Minibinder variants against human mitochondrial thymidine kinase 2

Target, human mitochondrial thymidine kinase 2: VQRRAWPPDKEQEKEKKSVICVEGNIASGKTTCLEFFSNATDVEVLTEPVSKWRNVRGHNPLGLMYHDASRWGLTLQTYVQLTMLDRHTRPQVSSVRLMERSIHSARYIFVENLYRSGKMPEVDYVVLSEWFDWILRNMDVSVDLIVYLRTNPETCYQRLKKRCREEEKVIPLEYLEAIHHLHEEWLIKGSLFPMAAPVLVIEADHHMERMLELFEQNRDRILTPENRKHCP

Starting minibinder: DDDDDEITDEEVRAFLASDDGTLDEMMFEAGMAFMSGYMSPRRYKRYMRYLDRMRRAIAEYRRRR

Predicted complex (target, then binder):
Amino acid sequence: VQRRAWPPDKEQEKEKKSVICVEGNIASGKTTCLEFFSNATDVEVLTEPVSKWRNVRGHNPLGLMYHDASRWGLTLQTYVQLTMLDRHTRPQVSSVRLMERSIHSARYIFVENLYRSGKMPEVDYVVLSEWFDWILRNMDVSVDLIVYLRTNPETCYQRLKKRCREEEKVIPLEYLEAIHHLHEEWLIKGSLFPMAAPVLVIEADHHMERMLELFEQNRDRILTPENRKHCP
Amino acid sequence: DDDDDEITDEEVRAFLASDDGTLDEMMFEAGMAFMSGYMSPRRYKRYMRYLDRMRRAIAEYRRRR
């Protein structure tokens, strides 16, 4: 087989870079999911920058909440928004960026929970919401797919309980239920907040071996969300 | 008896073998639960003390390896 002189240029598929966010309650399997796909070719994984939330030029907003949560909630949440924005907007080298949560969940789940629980003053909630709305209009925080690890709060509670023999040392079920409710409102019902991206729901109440099977079964949908042609 | 029992190497290994959330994530979510009113200050203090003891135990365990 031979080829003639290469034409000036051809049709080539435009390079496509994708941003995928993995959402879900604590202990829903997010870490396992991210680790499972971290071995895939040309995937970069960005975990939540929790260490940054404990150290802002030597200050610890997360620790300050121990002393006065209502005083420091806005401080923490504005910094959370900043660090998540950075993860959305930093240059992307790999064709796939797989993120643990997103700036969208920071607003729709965690800020919303604080407000609904009565622990965030209305003015703080409004200001954070105005900031978030400005970011959406003016910055590229787009997401190509949300992978929702849909896990019953009781399952999350039991997974956390296995790590500790004493019930008082487990995050309360009522909190897990509240966070689950907000995920359901956002990612299943779609009633109050835009979904921002197509949502792939993975039922995640299974043991580890089954979860890994589900991740493998959904590999192409997660890593190449626009399509993977099905060929007989 | 008490909640200050020494954390054993076996407990550290069991904690590290679990893939259901990192220590940092557990500390963050505990803070969110406390801030949103789902934990009493006493329960939050005990939980954060436990997590800090586990953090130190993990660091010592890894130093010996």
């Amino acid at each position: 087989v031979q080829r003639r002189a290469w034409p000036p240029d051809k049709e080539q598929e435009k390079e496509k870079k994708s941003v995928i966010c993995v959402e879900g309650n604590i202990a829903s399997g997010k870490t396992t999911c991210l680790e499972f796909f971290s071995n895939a070719t040309d995937v970069e994984v960005l975990t939540e920058p929790v260490s940054k939330w404990r150290n802002v030029r030597g200050h610890n907003p997360l620790g300050l909440m121990y002393h006065d949560a209502s005083r420091w909630g806005l401080t923490l949440q504005t910094y959370v928004q900043l660090t998540m924005l950075d993860r959305h907007t930093r240059p992307q080298v790999s064709s796939v960026r797989l993120m643990e949560r997103s700036i969208h969940s920071a607003r729709y789940i965690f800020v919303e929970n604080l407000y609904r629980s009565g622990k965030m003053p209305e003015v703080d909630y409004v200001v954070l919401s105005e900031w978030f709305d400005w970011i959406l209009r003016n910055m590229d925080v787009s997401v190509d797919l949300i992978v929702y690890l849909r896990t019953n709060p009781e399952t999350c509670y039991q997974r956390l309980k296995k790590r500790c023999r004493e019930e008082e040392k487990v995050i309360p079920l009522e909190y897990l239920e509240a966070i689950h409710h907000l995920h359901e409102e956002w990612l299943i019902k779609g009633s109050l907040f835009p979904m921002a991206a197509p949502v792939l729901v993975i039922e995640a109440d299974h043991h580890m071996e089954r979860m890994l099977e589900l991740f493998e079964q959904n590999r192409d949908r997660i890593l190449t969300p626009e399509n993977r042609k099905h060929c007989p | 008896d008490d909640d200050d029992d020494e954390i054993t190497d076996e407990e550290v290994r069991a904690f590290l073998a679990s893939d259901d959330g990192t220590l940092d994530e557990m500390m963050f979510e505990a803070g969110m639960a406390f801030m949103s009113g789902y934990m009493s200050p006493r329960r939050y203090k005990r939980y954060m003390r436990y997590l800090d003891r586990m953090r130190r135990a993990i660091a010592e365990y890894r130093r010996r390896r």

All structures and outcomes described here were computed predictions, plausible but not verified by measurement.

The first candidate carried F28L, and neither it nor the starting design was predicted to be the better binder. In the binder's second helix, F28 had rested against target W53 and L62. The smaller leucine kept L62, lost W53 and made a backbone hydrogen bond to target Y66, possibly an even trade. The starting sequence remained the working design, the best so far and the base for the next substitution.

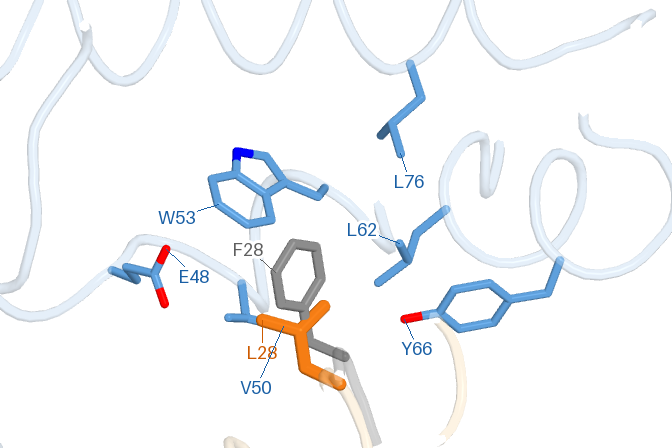
F28L near target W53, L62 and Y66, with the old side chain gray, the new one orange and target residues blue. These views use one predicted model apiece and draw its polar contacts as dashes; a bond that most other predictions lack is treated as absent in the text.

E25H was checked in silico and looked like an upgrade. E25, in the second helix, had formed a salt bridge with target K30 but also sat close to two target acids, E48 and E100. Histidine gave up the bridge, hydrogen-bonded to both acids and packed against target V50 and E100. Replacing charge repulsion with hydrogen bonds probably explained the gain. E25H entered the working design.

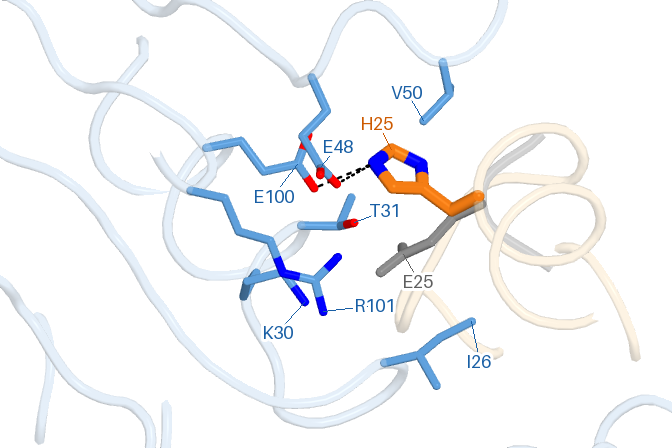
E25H among target K30, E48, V50 and E100.

With E11M, the binder appeared in the model to hold the target just as tightly. Neither glutamate nor methionine at this first-helix position kept a steady target contact in this comparison, which fitted the lack of effect. E11 stayed.

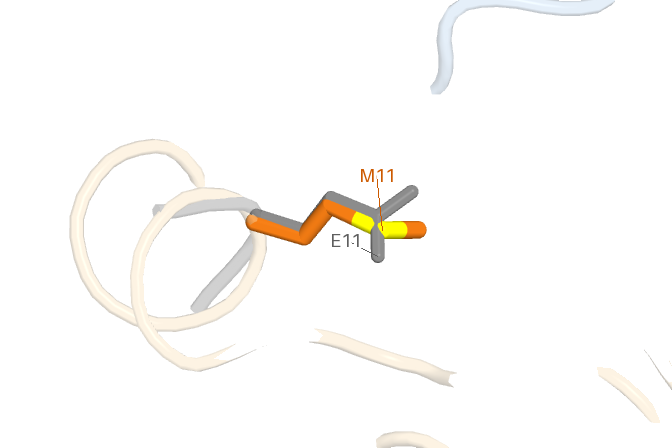
E11M, with no target residue near enough to be drawn.

With D5E, A14E and D24E, predicted binding came out about equal to that of the working design. E5, in the binder's opening loop, gained a salt bridge and a backbone hydrogen bond with target R165, while E14 in the first helix only grazed target K162. In the second helix, E24 kept target V50 but lost the contact with S51 and the salt bridge with R54. Gains and losses may have cancelled, and none of the three was kept.

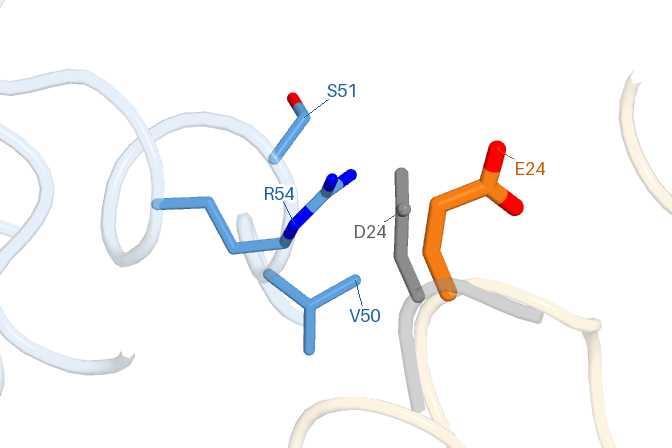
D24E beside target V50, S51 and R54.

Of the working design and the candidate with S18D, E29M and R46Y, neither was the better predicted binder. D18 met target R163 much as serine had. M29, in the second helix, still lay against target I26, F110 and Y175, but lacked the glutamate's salt bridge to R101 and hydrogen bond to Y175. In the third helix, Y46 exchanged a salt bridge with target E168 for packing against K169. The set was not carried forward.

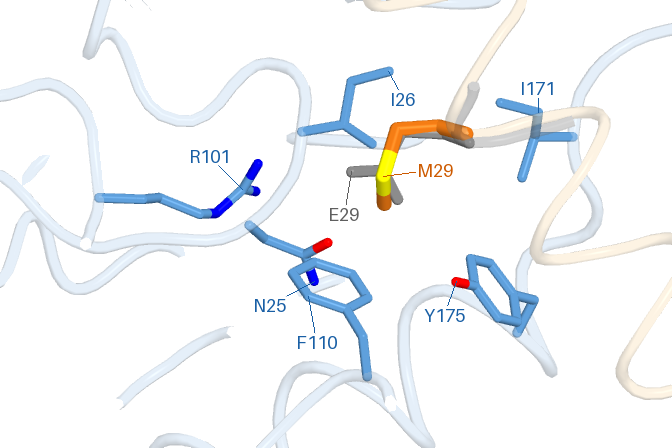
E29M among target I26, R101, F110 and Y175.

Checked in silico, M27V looked like a wash. Both side chains at this second-helix position only brushed target R54 and L62, so there was probably little to gain or lose. M27 stayed.

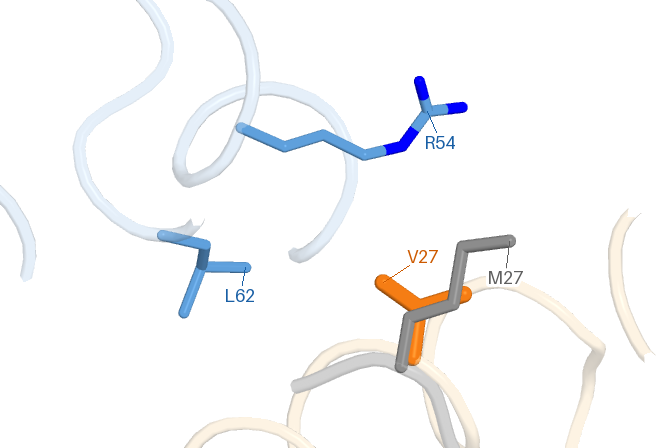
M27V near target R54 and L62.

With M35D, S36V and R53E, the binder was predicted to bind far less tightly. In the second helix, M35 had nestled against target M65, G73 and L114, and S36 had hydrogen-bonded to target N113. R53, in the third helix, had been near the like-charged target K169. The candidate could not be placed reliably on the target, so its new contacts were unknown. Forcing a carboxylate into the nonpolar site of M35 was a plausible cause, though not separable from the other substitutions. All three were dropped.

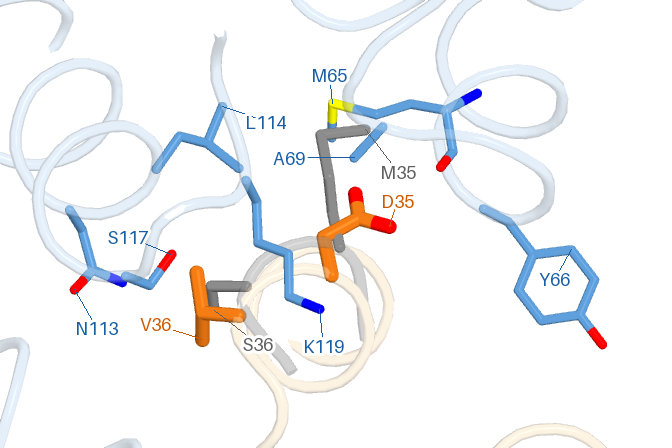
M35D and S36V with target M65, A69, N113 and L114.

With R43L, computed binding came out level with the working design. From the third helix, R43 had hydrogen-bonded to the backbone of target E167, E168 and V170 and leaned on P172, whereas leucine only skimmed that loop. New contacts between binder D3 and target R165 may have compensated. R43 was retained.

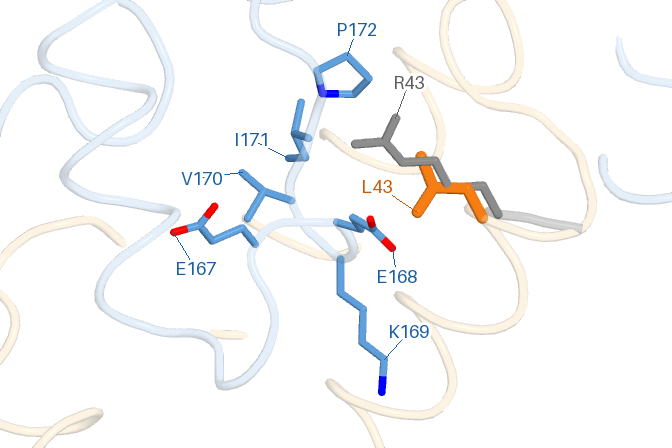
R43L beside the target loop from E167 to P172.

Between the working design and the D19G candidate, the prediction favored neither. D19, in the loop joining the first two helices, had touched target T31 and made a backbone hydrogen bond to T32, but lay near the acidic target E35. Glycine removed that repulsion while leaving only glancing contacts, perhaps another even exchange. The working design was unchanged.

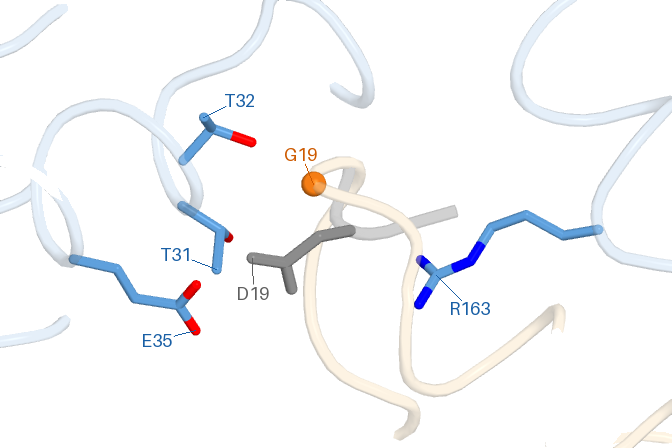
D19G near target T31, T32 and E35.

S18A, M32Q and Y38E were checked together in silico and looked like a large downgrade. A18 preserved the contacts with target R163. Q32, in the second helix, still met target F110 and Y175 but lost L114. E38, in the following loop, lost target A178 and put an acid against target E174. Making these two packing residues more polar probably did the harm, although the candidate could not apportion it. The set was discarded.

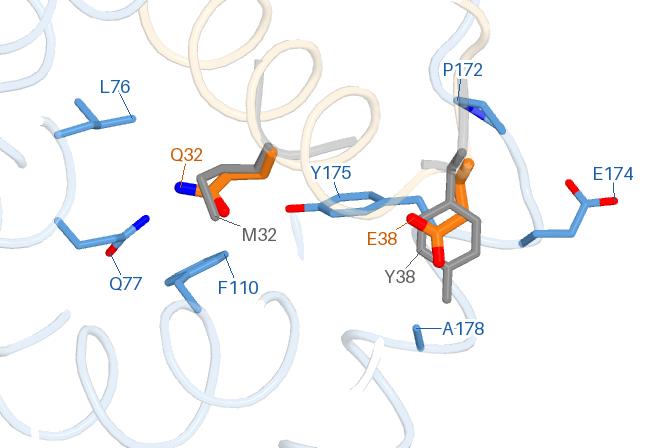
M32Q and Y38E with target F110, E174, Y175 and A178.

With D19G, A30G and S36G, the modelled binder appeared to bind slightly more tightly. G19 kept the backbone hydrogen bond to target T32 without placing a charge near E35. In the second helix, G30 only grazed target I171, as alanine had, and G36 gave up the hydrogen bond to target N113, which bonded to binder Y38 instead. D19G alone had been neutral, so the small gain presumably needed at least one of the other glycines. All three joined the working design.

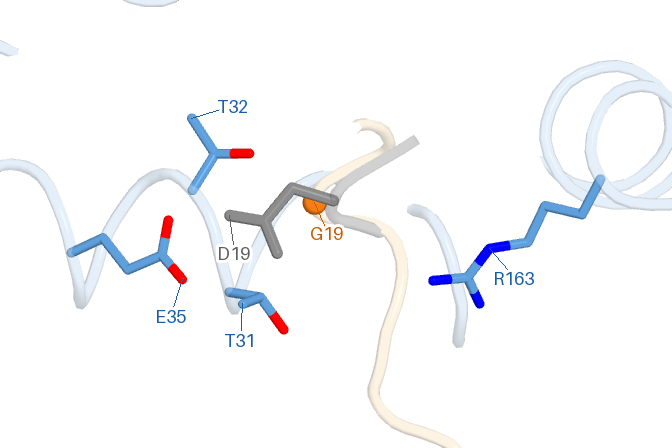
D19G with target T31, T32, E35 and R163.

With E29Y, predicted binding came out slightly stronger than for the working design. Tyrosine kept the packing against target I26 and F110, lost Y175, and replaced the salt bridge to R101 with a hydrogen bond. It also packed against and hydrogen-bonded to target E48. An aromatic ring tipped with a hydroxyl seemed to suit a site that mixed nonpolar walls with both charges. E29Y was carried forward.

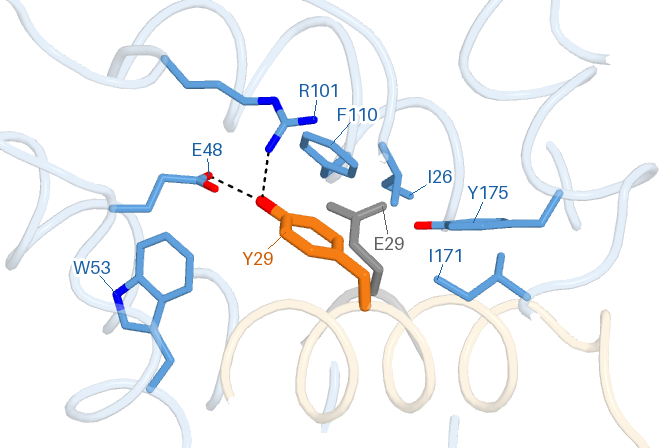
E29Y among target I26, E48, R101 and F110.

Of the working design and the Y38E candidate, the better predicted binder was the working design. Glutamate stayed against target E174 and Y175 but lost the tyrosine's hydrogen bond to N113 and its packing with A178. Those losses, perhaps with repulsion from E174, were the likely cost. The result suggested that Y38E had also contributed to the earlier decline alongside S18A and M32Q. Y38 stayed.

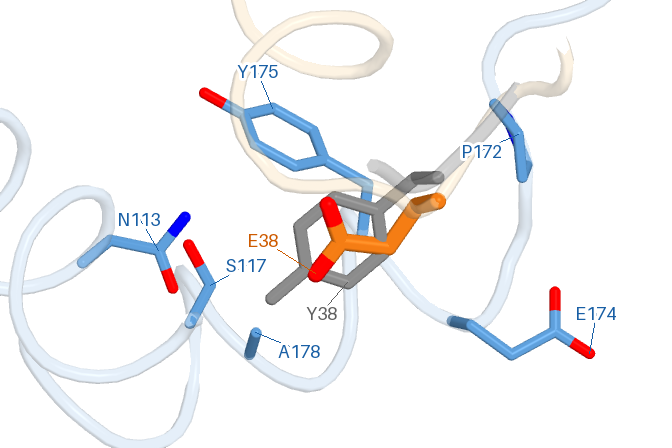
Y38E near target N113, E174, Y175 and A178.

An in silico check of S18W, G19Y and D20W pointed to a downgrade. At the end of the first helix and in the adjoining loop, S18 had hydrogen-bonded to target R163, the G19 backbone had bonded to target T32, and D20 had packed against target A27 and R159. W18 and Y19 made only marginal contacts, and W20 had no lasting one. Three bulky rings were probably more than this turn could fit against the target, and none was adopted.

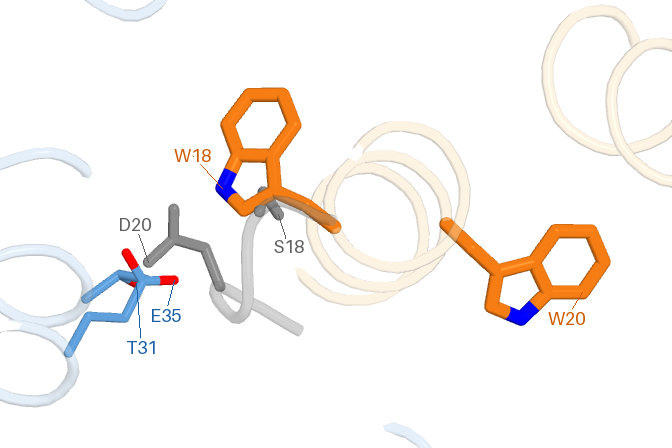
D20W and S18W near target T31 and E35, with the old binder laid onto the new pose.

With G19D, H25D and Y29M, the binder appeared in the model to bind slightly less tightly. D19 kept the backbone bond to target T32 and touched M208. D25 formed salt bridges with target K30 and R101 but returned a negative charge to the vicinity of E48 and E100. M29 packed against target I26, F110, Y175 and I179 without the tyrosine's hydrogen bonds. The new bridges and packing may have offset part of the loss. The working design stood.

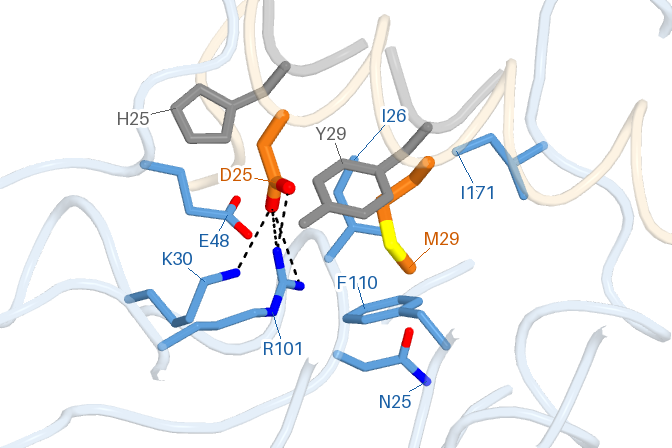
Y29M and H25D among target I26, K30, E48, R101 and F110.

The best design overall carried D19G, E25H, E29Y, A30G and S36G. It was predicted to bind far better than the starting design, with a confidently modelled interface.

Final sequence: DDDDDEITDEEVRAFLASGDGTLDHMMFYGGMAFMGGYMSPRRYKRYMRYLDRMRRAIAEYRRRR

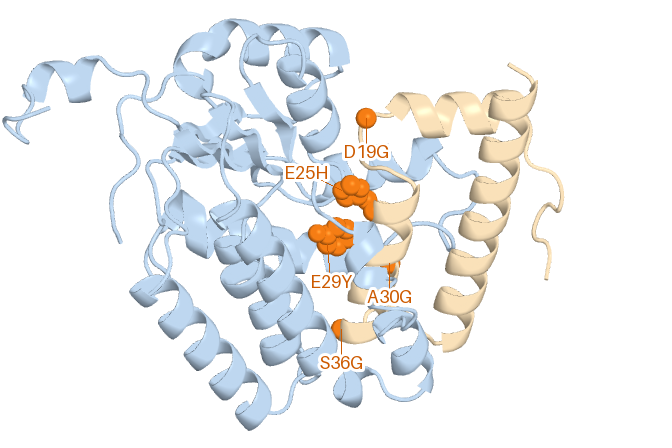
The final complex, with the target pale blue, the binder pale orange and side chains that differ from the start as orange spheres.

The predictions favored an interface built around the binder's second helix. They preferred histidine to an acid at position 25, facing target E48 and E100, and slightly preferred tyrosine to glutamate at 29. Nonpolar side chains at binder positions 28, 32 and 35 supplied packing, with leucine serving as well as phenylalanine at 28, and binder Y38 linked target N113 to the helix bearing Y175 and A178. Small residues suited binder positions 18 to 20, and glycines at 19, 30 and 36 helped slightly as a set. The single substitutions at 11, 27 and 43 made little difference. The predictions disfavored an acid at 38 and, on the evidence of combined substitutions only, polar or charged replacements for binder M32 and M35 and a run of bulky aromatics at 18 to 20.